Researcher: The target is a STAS domain-containing protein from Pandoraea, possibly just one domain of it: MLALQTDLTHDTAGDVLAQAIDRIDAGETQVDCAGLAHFDSSALAVLLALRRHASRRGSTLAFTNLPTGLASLALVYGVDHLLSS

The starting design is a 63-residue minibinder: QNFSLEYLKQFMNGMYLFPKGIAEEFVDIVREDGQPKIADIVEEVRKTGDVKKAAEKLKKVLQ

Computed backbone of the complex, before any changes:
Amino acid sequence: MLALQTDLTHDTAGDVLAQAIDRIDAGETQVDCAGLAHFDSSALAVLLALRRHASRRGSTLAFTNLPTGLASLALVYGVDHLLSS
Amino acid sequence: QNFSLEYLKQFMNGMYLFPKGIAEEFVDIVREDGQPKIADIVEEVRKTGDVKKAAEKLKKVLQ
């Protein structure tokens, strides 16, 4: 299980993405969002990029404890179904 | 979904601030998922910085 930290914003997105990719490559299949306290649209972009990366490697990521604000962001861009499987 | 223009402007401002590589990946994903109008709006705001115009366009798409 990959547990996200408190901050996933435009300032941290690049580092979070790189570290999470390493975890997915190591076999993690679950991303836990319970720890997210501060996030913006960058968080959505990161989660979708991780989902795509896992899919290209033949894996399926499960996202748990998605904050309602982040779910609303996904809905605005019409991609909410990508995070709910 | 009936999002306020002020709420949508916050989204577009966040998109303007994205690191280039992450923004490009996001645009590709949104376009591939069948939302080309939204993908075009995101690309436009990143080139122009016109957050208000982008939010207005997004609001029309979401109607």

How does it sit?

Modeller: All structures and binding effects here are computed predictions, not experimental findings. The binder's first helix lies against target Leu73, Val76 and Tyr77, and the following loop covers target Ser41, Ser42 and Ala45. Its second helix runs across target Leu44, Leu48 and Ala49, with binder Glu25 and Glu32 forming salt bridges to target Arg52. The third and fourth helices reach target Tyr77 and Val76, respectively.

Researcher: What does F3T do, in the binder's opening loop?

Modeller: Predicted binding is about the same, so the starting design remains the current lead. Phe3 rests on target Val76, whereas the smaller threonine finds no steady partner. The ring appears dispensable.

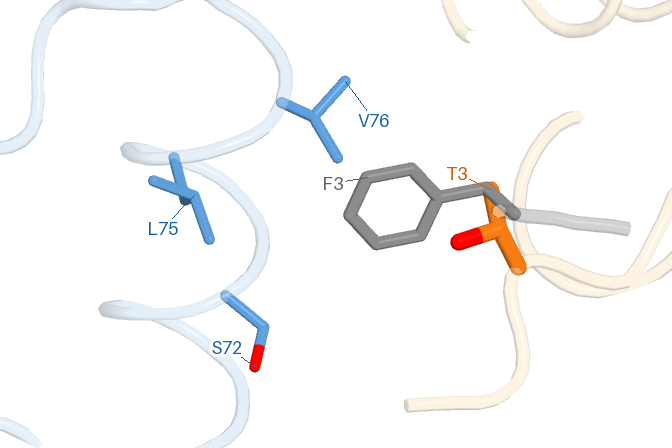
F3T beside target Ser72, Leu75 and Val76, with the old side chain gray, the new one orange and target residues blue. Throughout, dashed lines are the polar contacts of just the one model drawn; only those that persist from model to model count as bonds in the text.

Researcher: And F18M, in the loop after the first helix?

Modeller: The modelled interface improves greatly, and this becomes the current lead. Methionine covers target Ser41, Ser42 and Ala45 just as phenylalanine does. Elsewhere, binder Tyr7 meets target Ser72, and binder Phe11 gains backbone hydrogen bonds to target Ser41 and Tyr77. A flexible chain may fit these small residues better than a rigid ring, letting the first helix settle.

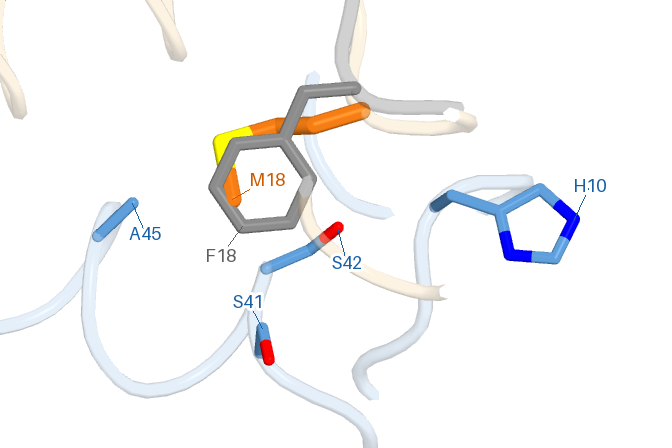
F18M with target His10, Ser41, Ser42 and Ala45.

Researcher: What about L58K, in the fourth helix?

Modeller: It is predicted to bind far more weakly and is set aside. Lysine keeps leucine's contact with target Val76 and adds a hydrogen bond to that residue's backbone, while binder Tyr7 leaves target Ser72. Placing a charge against a nonpolar patch probably costs more than the bond returns.

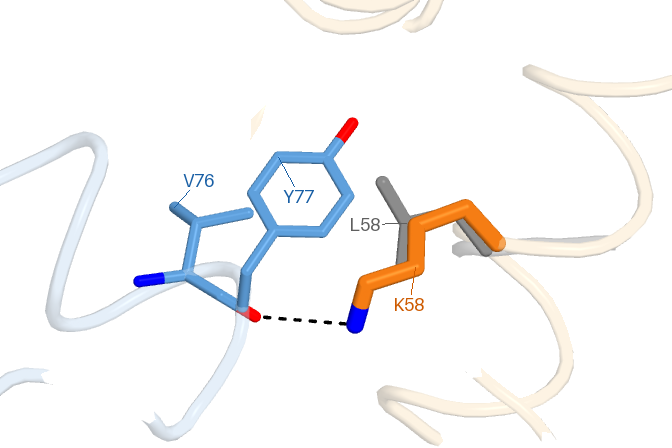
L58K beside target Val76 and Tyr77.

Researcher: How does I22L fare, in the second helix?

Modeller: The modelled interface holds level, and Ile22 stays. Isoleucine touches target Ala13, Leu17 and Ala45, while leucine meets Ala45 and Val46. Either branching pattern seems acceptable on this hydrophobic surface.

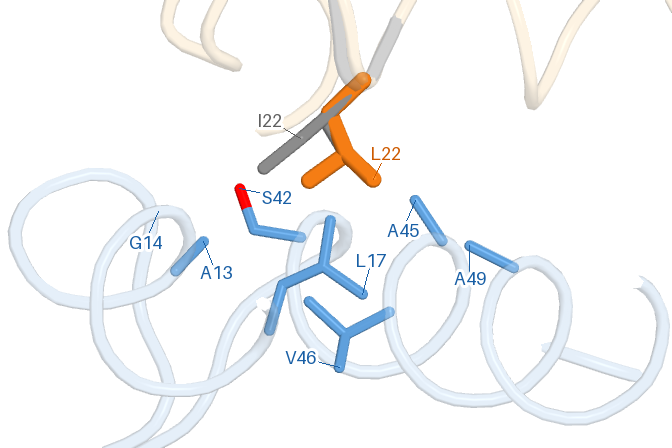
I22L among target Ala13, Leu17, Ala45 and Val46.

Researcher: Further along that helix, what follows from D33A?

Modeller: Predicted binding hardly moves, and the change is not kept. Aspartate hydrogen-bonds to target His81 and leans on Leu82, whereas alanine only grazes that region. Those contacts apparently bring little net benefit.

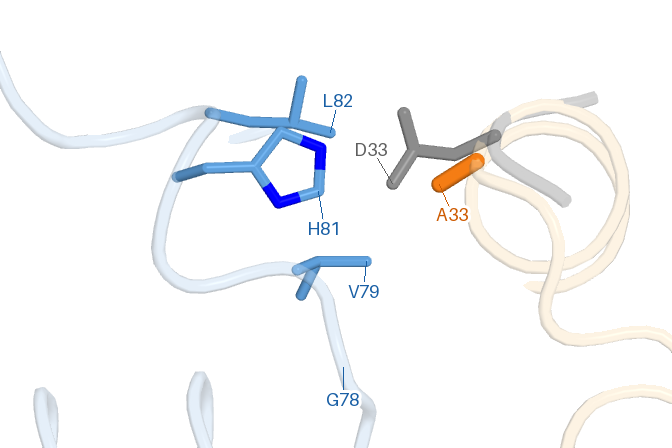
D33A near target Gly78, Val79, His81 and Leu82.

Researcher: And L8A, in the first helix?

Modeller: The modelled interface deteriorates, so Leu8 stays. Leucine reaches target Val76, but alanine makes no lasting contact. Binder Tyr7 also loses target Ser72, and the Phe11 backbone loses its bond to target Tyr77, suggesting that leucine helps seat this helix.

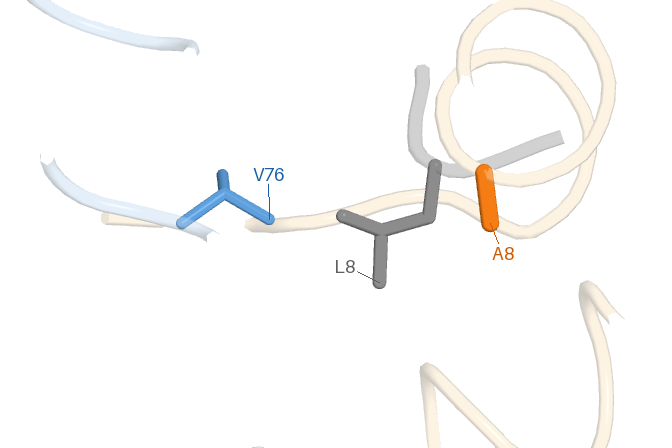
L8A opposite target Val76.

Researcher: What happens with Q35Y, in the loop after the second helix?

Modeller: This variant is predicted to bind more weakly and is dropped. Glutamine skims target Tyr77 and Gly78, while tyrosine lies against Gly78. Other contacts appear too, but the binder's Phe11 backbone bond to target Tyr77 disappears. Accommodating the ring may shift the binder unfavorably.

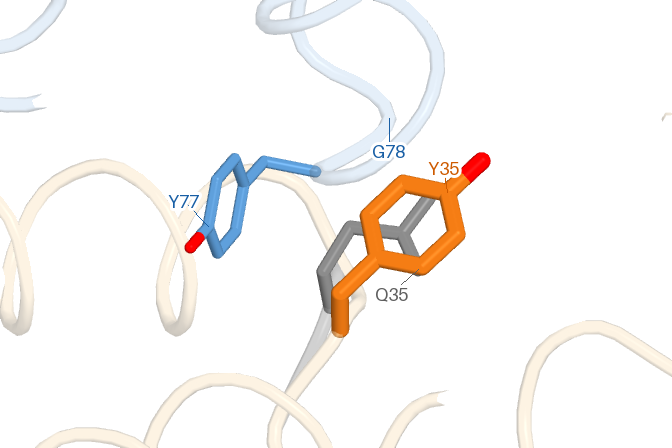
Q35Y next to target Tyr77 and Gly78.

Researcher: The next round brings I29Y, in the second helix. How does it compare?

Modeller: The modelled interface deteriorates sharply. Isoleucine sits against target Leu48 and Arg52. Tyrosine keeps both, reaches target Leu82 and hydrogen-bonds to Arg51, so the contacts alone do not explain the decline. The site may be unsuited to a large ring with a polar tip.

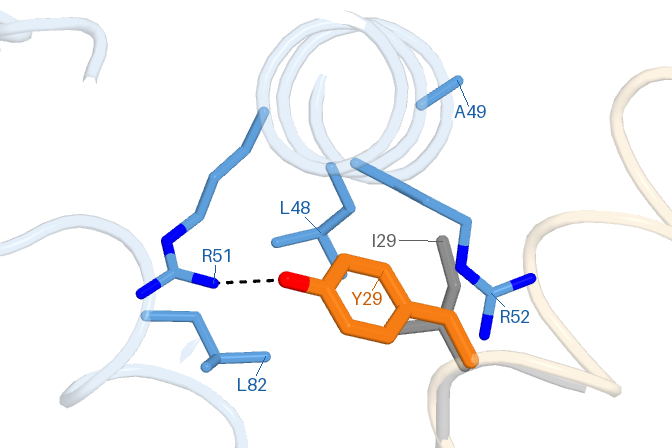
I29Y with target Leu48, Arg51, Arg52 and Leu82.

Researcher: What about I29K?

Modeller: Against the current lead, it is predicted to bind much more weakly. Lysine gives up target Leu48 and Arg52 for Leu82, and several contacts along the binder's first helix vanish. Repulsion from the target's nearby arginines is a plausible contributor.

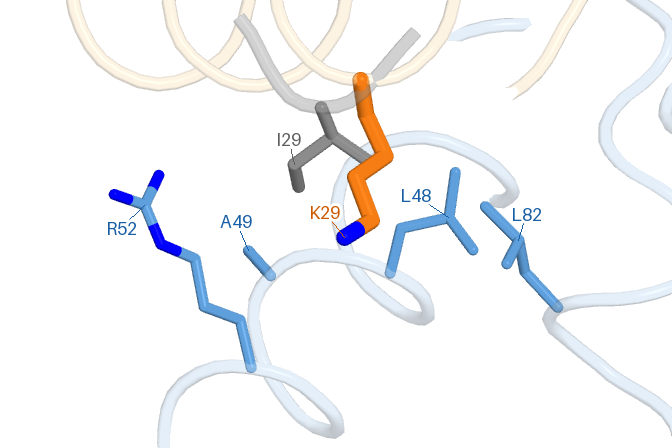
I29K with target Leu48, Arg52 and Leu82.

Researcher: And the opposite charge, I29E?

Modeller: Here too the modelled interface deteriorates greatly. Glutamate touches target Leu48 and Leu82 and forms salt bridges with Arg51 and Arg52, while binder Glu25 loses target Ala49. The charge pairing probably cannot repay stripping water from a carboxylate at a hydrophobic site.

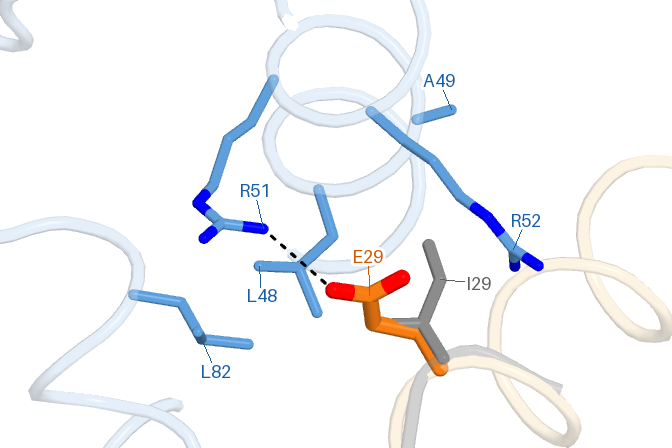
I29E with target Leu48, Arg51, Arg52 and Leu82.

Researcher: How does the uncharged I29Q do?

Modeller: It is predicted to bind more weakly, though the drop is smaller, and Ile29 stays. Glutamine retains target Leu48 and Arg52 and adds a hydrogen bond to the Leu48 backbone. Together, these replacements suggest that a compact, nonpolar side chain matters more here than added polar bonds.

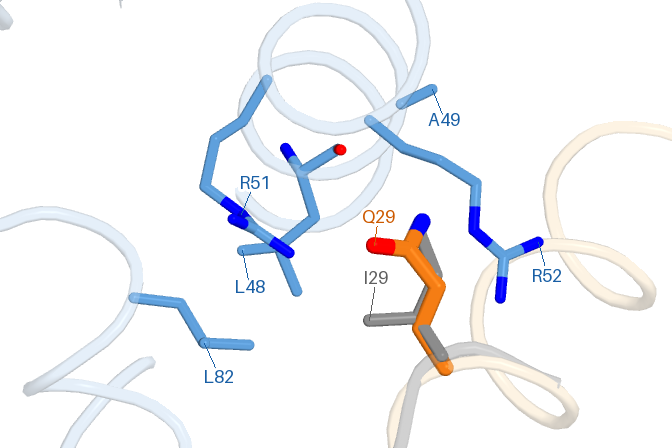
I29Q with target Leu48, Ala49 and Arg52.

Researcher: Back in the first helix, what does L8W give?

Modeller: The modelled interface deteriorates, and the current lead stands. Tryptophan loses leucine's contact with target Val76 and finds no stable substitute. As with alanine, the binder's Phe11 backbone bond to target Tyr77 goes, so this position seems to need an intermediate size.

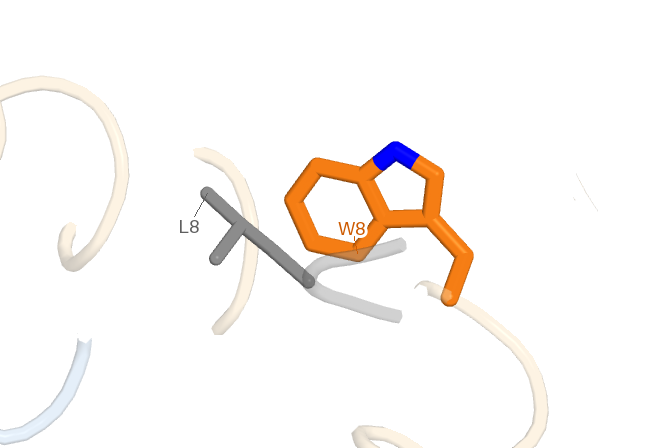
L8W, with the old binder laid onto the new pose.

Researcher: And M15A, in the same helix?

Modeller: That design is predicted to bind more tightly and becomes the current lead. Methionine presses against target Ser41 and Tyr77, which alanine merely brushes. Binder Asp33 gains target Val79 and binder Gln35 gains target Gly78, although Phe11 no longer nestles against target Tyr77. Removing bulk may let the surfaces meet more comfortably.

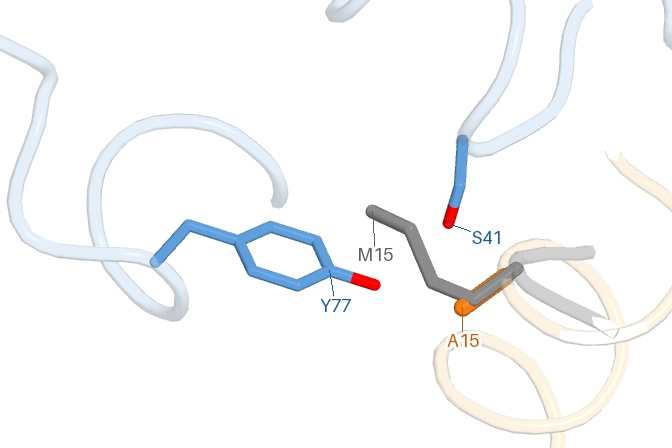
M15A beside target Ser41 and Tyr77.

Researcher: With Ala15 in place, what does D33A do?

Modeller: Predicted binding is again essentially unchanged, and Asp33 remains. Aspartate's hydrogen bond to target His81 and contacts with Val79 and Leu82 give way to glancing touches. The side chain looks optional in both backgrounds.

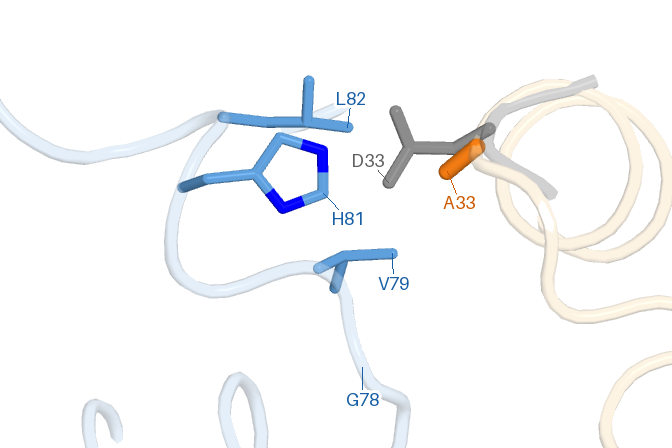
D33A near target Val79, His81 and Leu82.

Researcher: What about F11A, in the first helix?

Modeller: The modelled interface improves, and the change joins the current lead. Phenylalanine covers target Ser72, Leu73 and Val76; alanine instead sits against Tyr77 and keeps the backbone bonds to Ser41 and Tyr77. Binder Tyr7 now reaches target Val76 and hydrogen-bonds to the Gly69 backbone, while binder Gln35 bonds to the backbone of target Gly78. Removing the ring may make room for Tyr7.

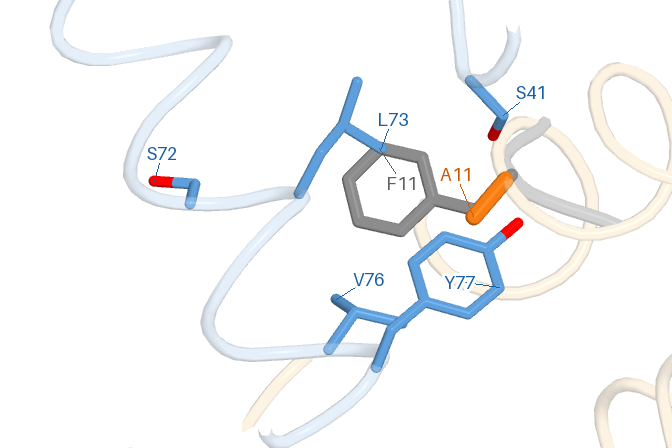
F11A among target Ser41, Ser72, Leu73, Val76 and Tyr77.

Researcher: How does E25W fare, in the second helix?

Modeller: It is predicted to bind more weakly, so Glu25 stays. Both side chains touch target Ala49, but tryptophan cannot form the salt bridge to Arg52. That loss is a likely cause, though binder Gln35 also loses its bond to target Gly78.

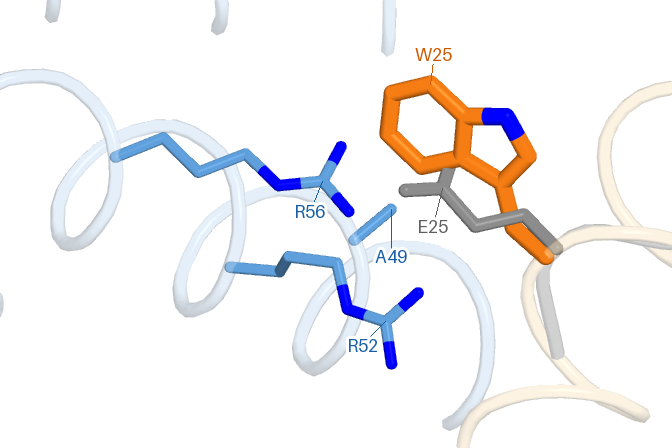
E25W facing target Ala49, Arg52 and Arg56.

Researcher: And A11V, in the first helix?

Modeller: The modelled interface is about as good, and Ala11 is retained. Valine preserves alanine's contacts and adds target Leu73, but binder Tyr7 loses target Gly69 and Ser72, and binder Gln35 loses its bond to target Gly78. The gain and losses may cancel.

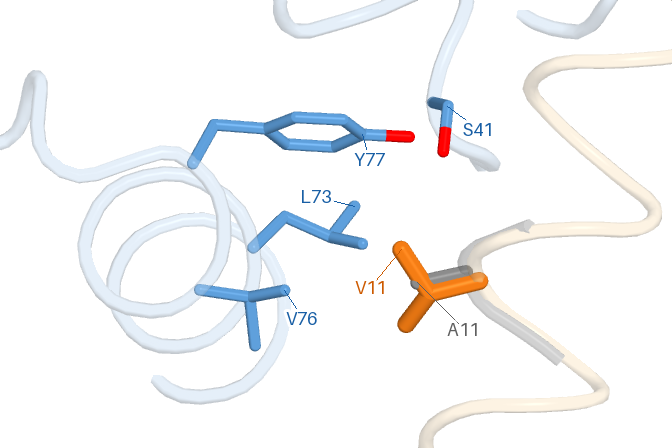
A11V among target Ser41, Leu73, Val76 and Tyr77.

Researcher: Which design is best overall?

Modeller: The one carrying F18M, M15A and F11A, which has a confidently modelled interface and is predicted to bind far more tightly than the start: QNFSLEYLKQAMNGAYLMPKGIAEEFVDIVREDGQPKIADIVEEVRKTGDVKKAAEKLKKVLQ

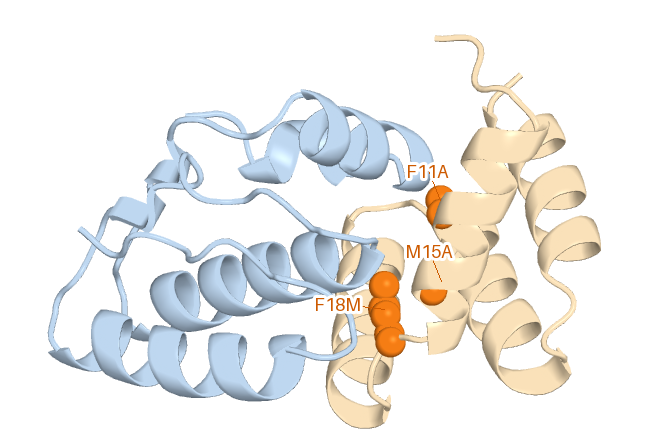
The final complex, with the target pale blue, the binder pale orange and the side chains from F18M, M15A and F11A as orange spheres.

Researcher: So what does this target want from a binder?

Modeller: The predictions favor nonpolar cover for target Val76, from binder Leu8 and Leu58, and a compact hydrophobic Ile29 against target Leu48 and Arg52, with binder Glu25 pairing with that arginine. Binder Phe26 and Glu32 also line the interface, though no round tests them.

Around target Ser41 and Tyr77, they favor less bulk on the binder: flexible methionine at 18, alanine at 15, and alanine or valine at 11, with its backbone hydrogen bonds intact. Binder positions 3, 22 and 33 tolerate the replacements tried.

They disfavor lysine at binder position 58, polar or charged residues at 29, much smaller or larger side chains at 8, tryptophan at 25 and tyrosine at 35. An added hydrogen bond or salt bridge does not appear to rescue a side chain that suits its surroundings poorly.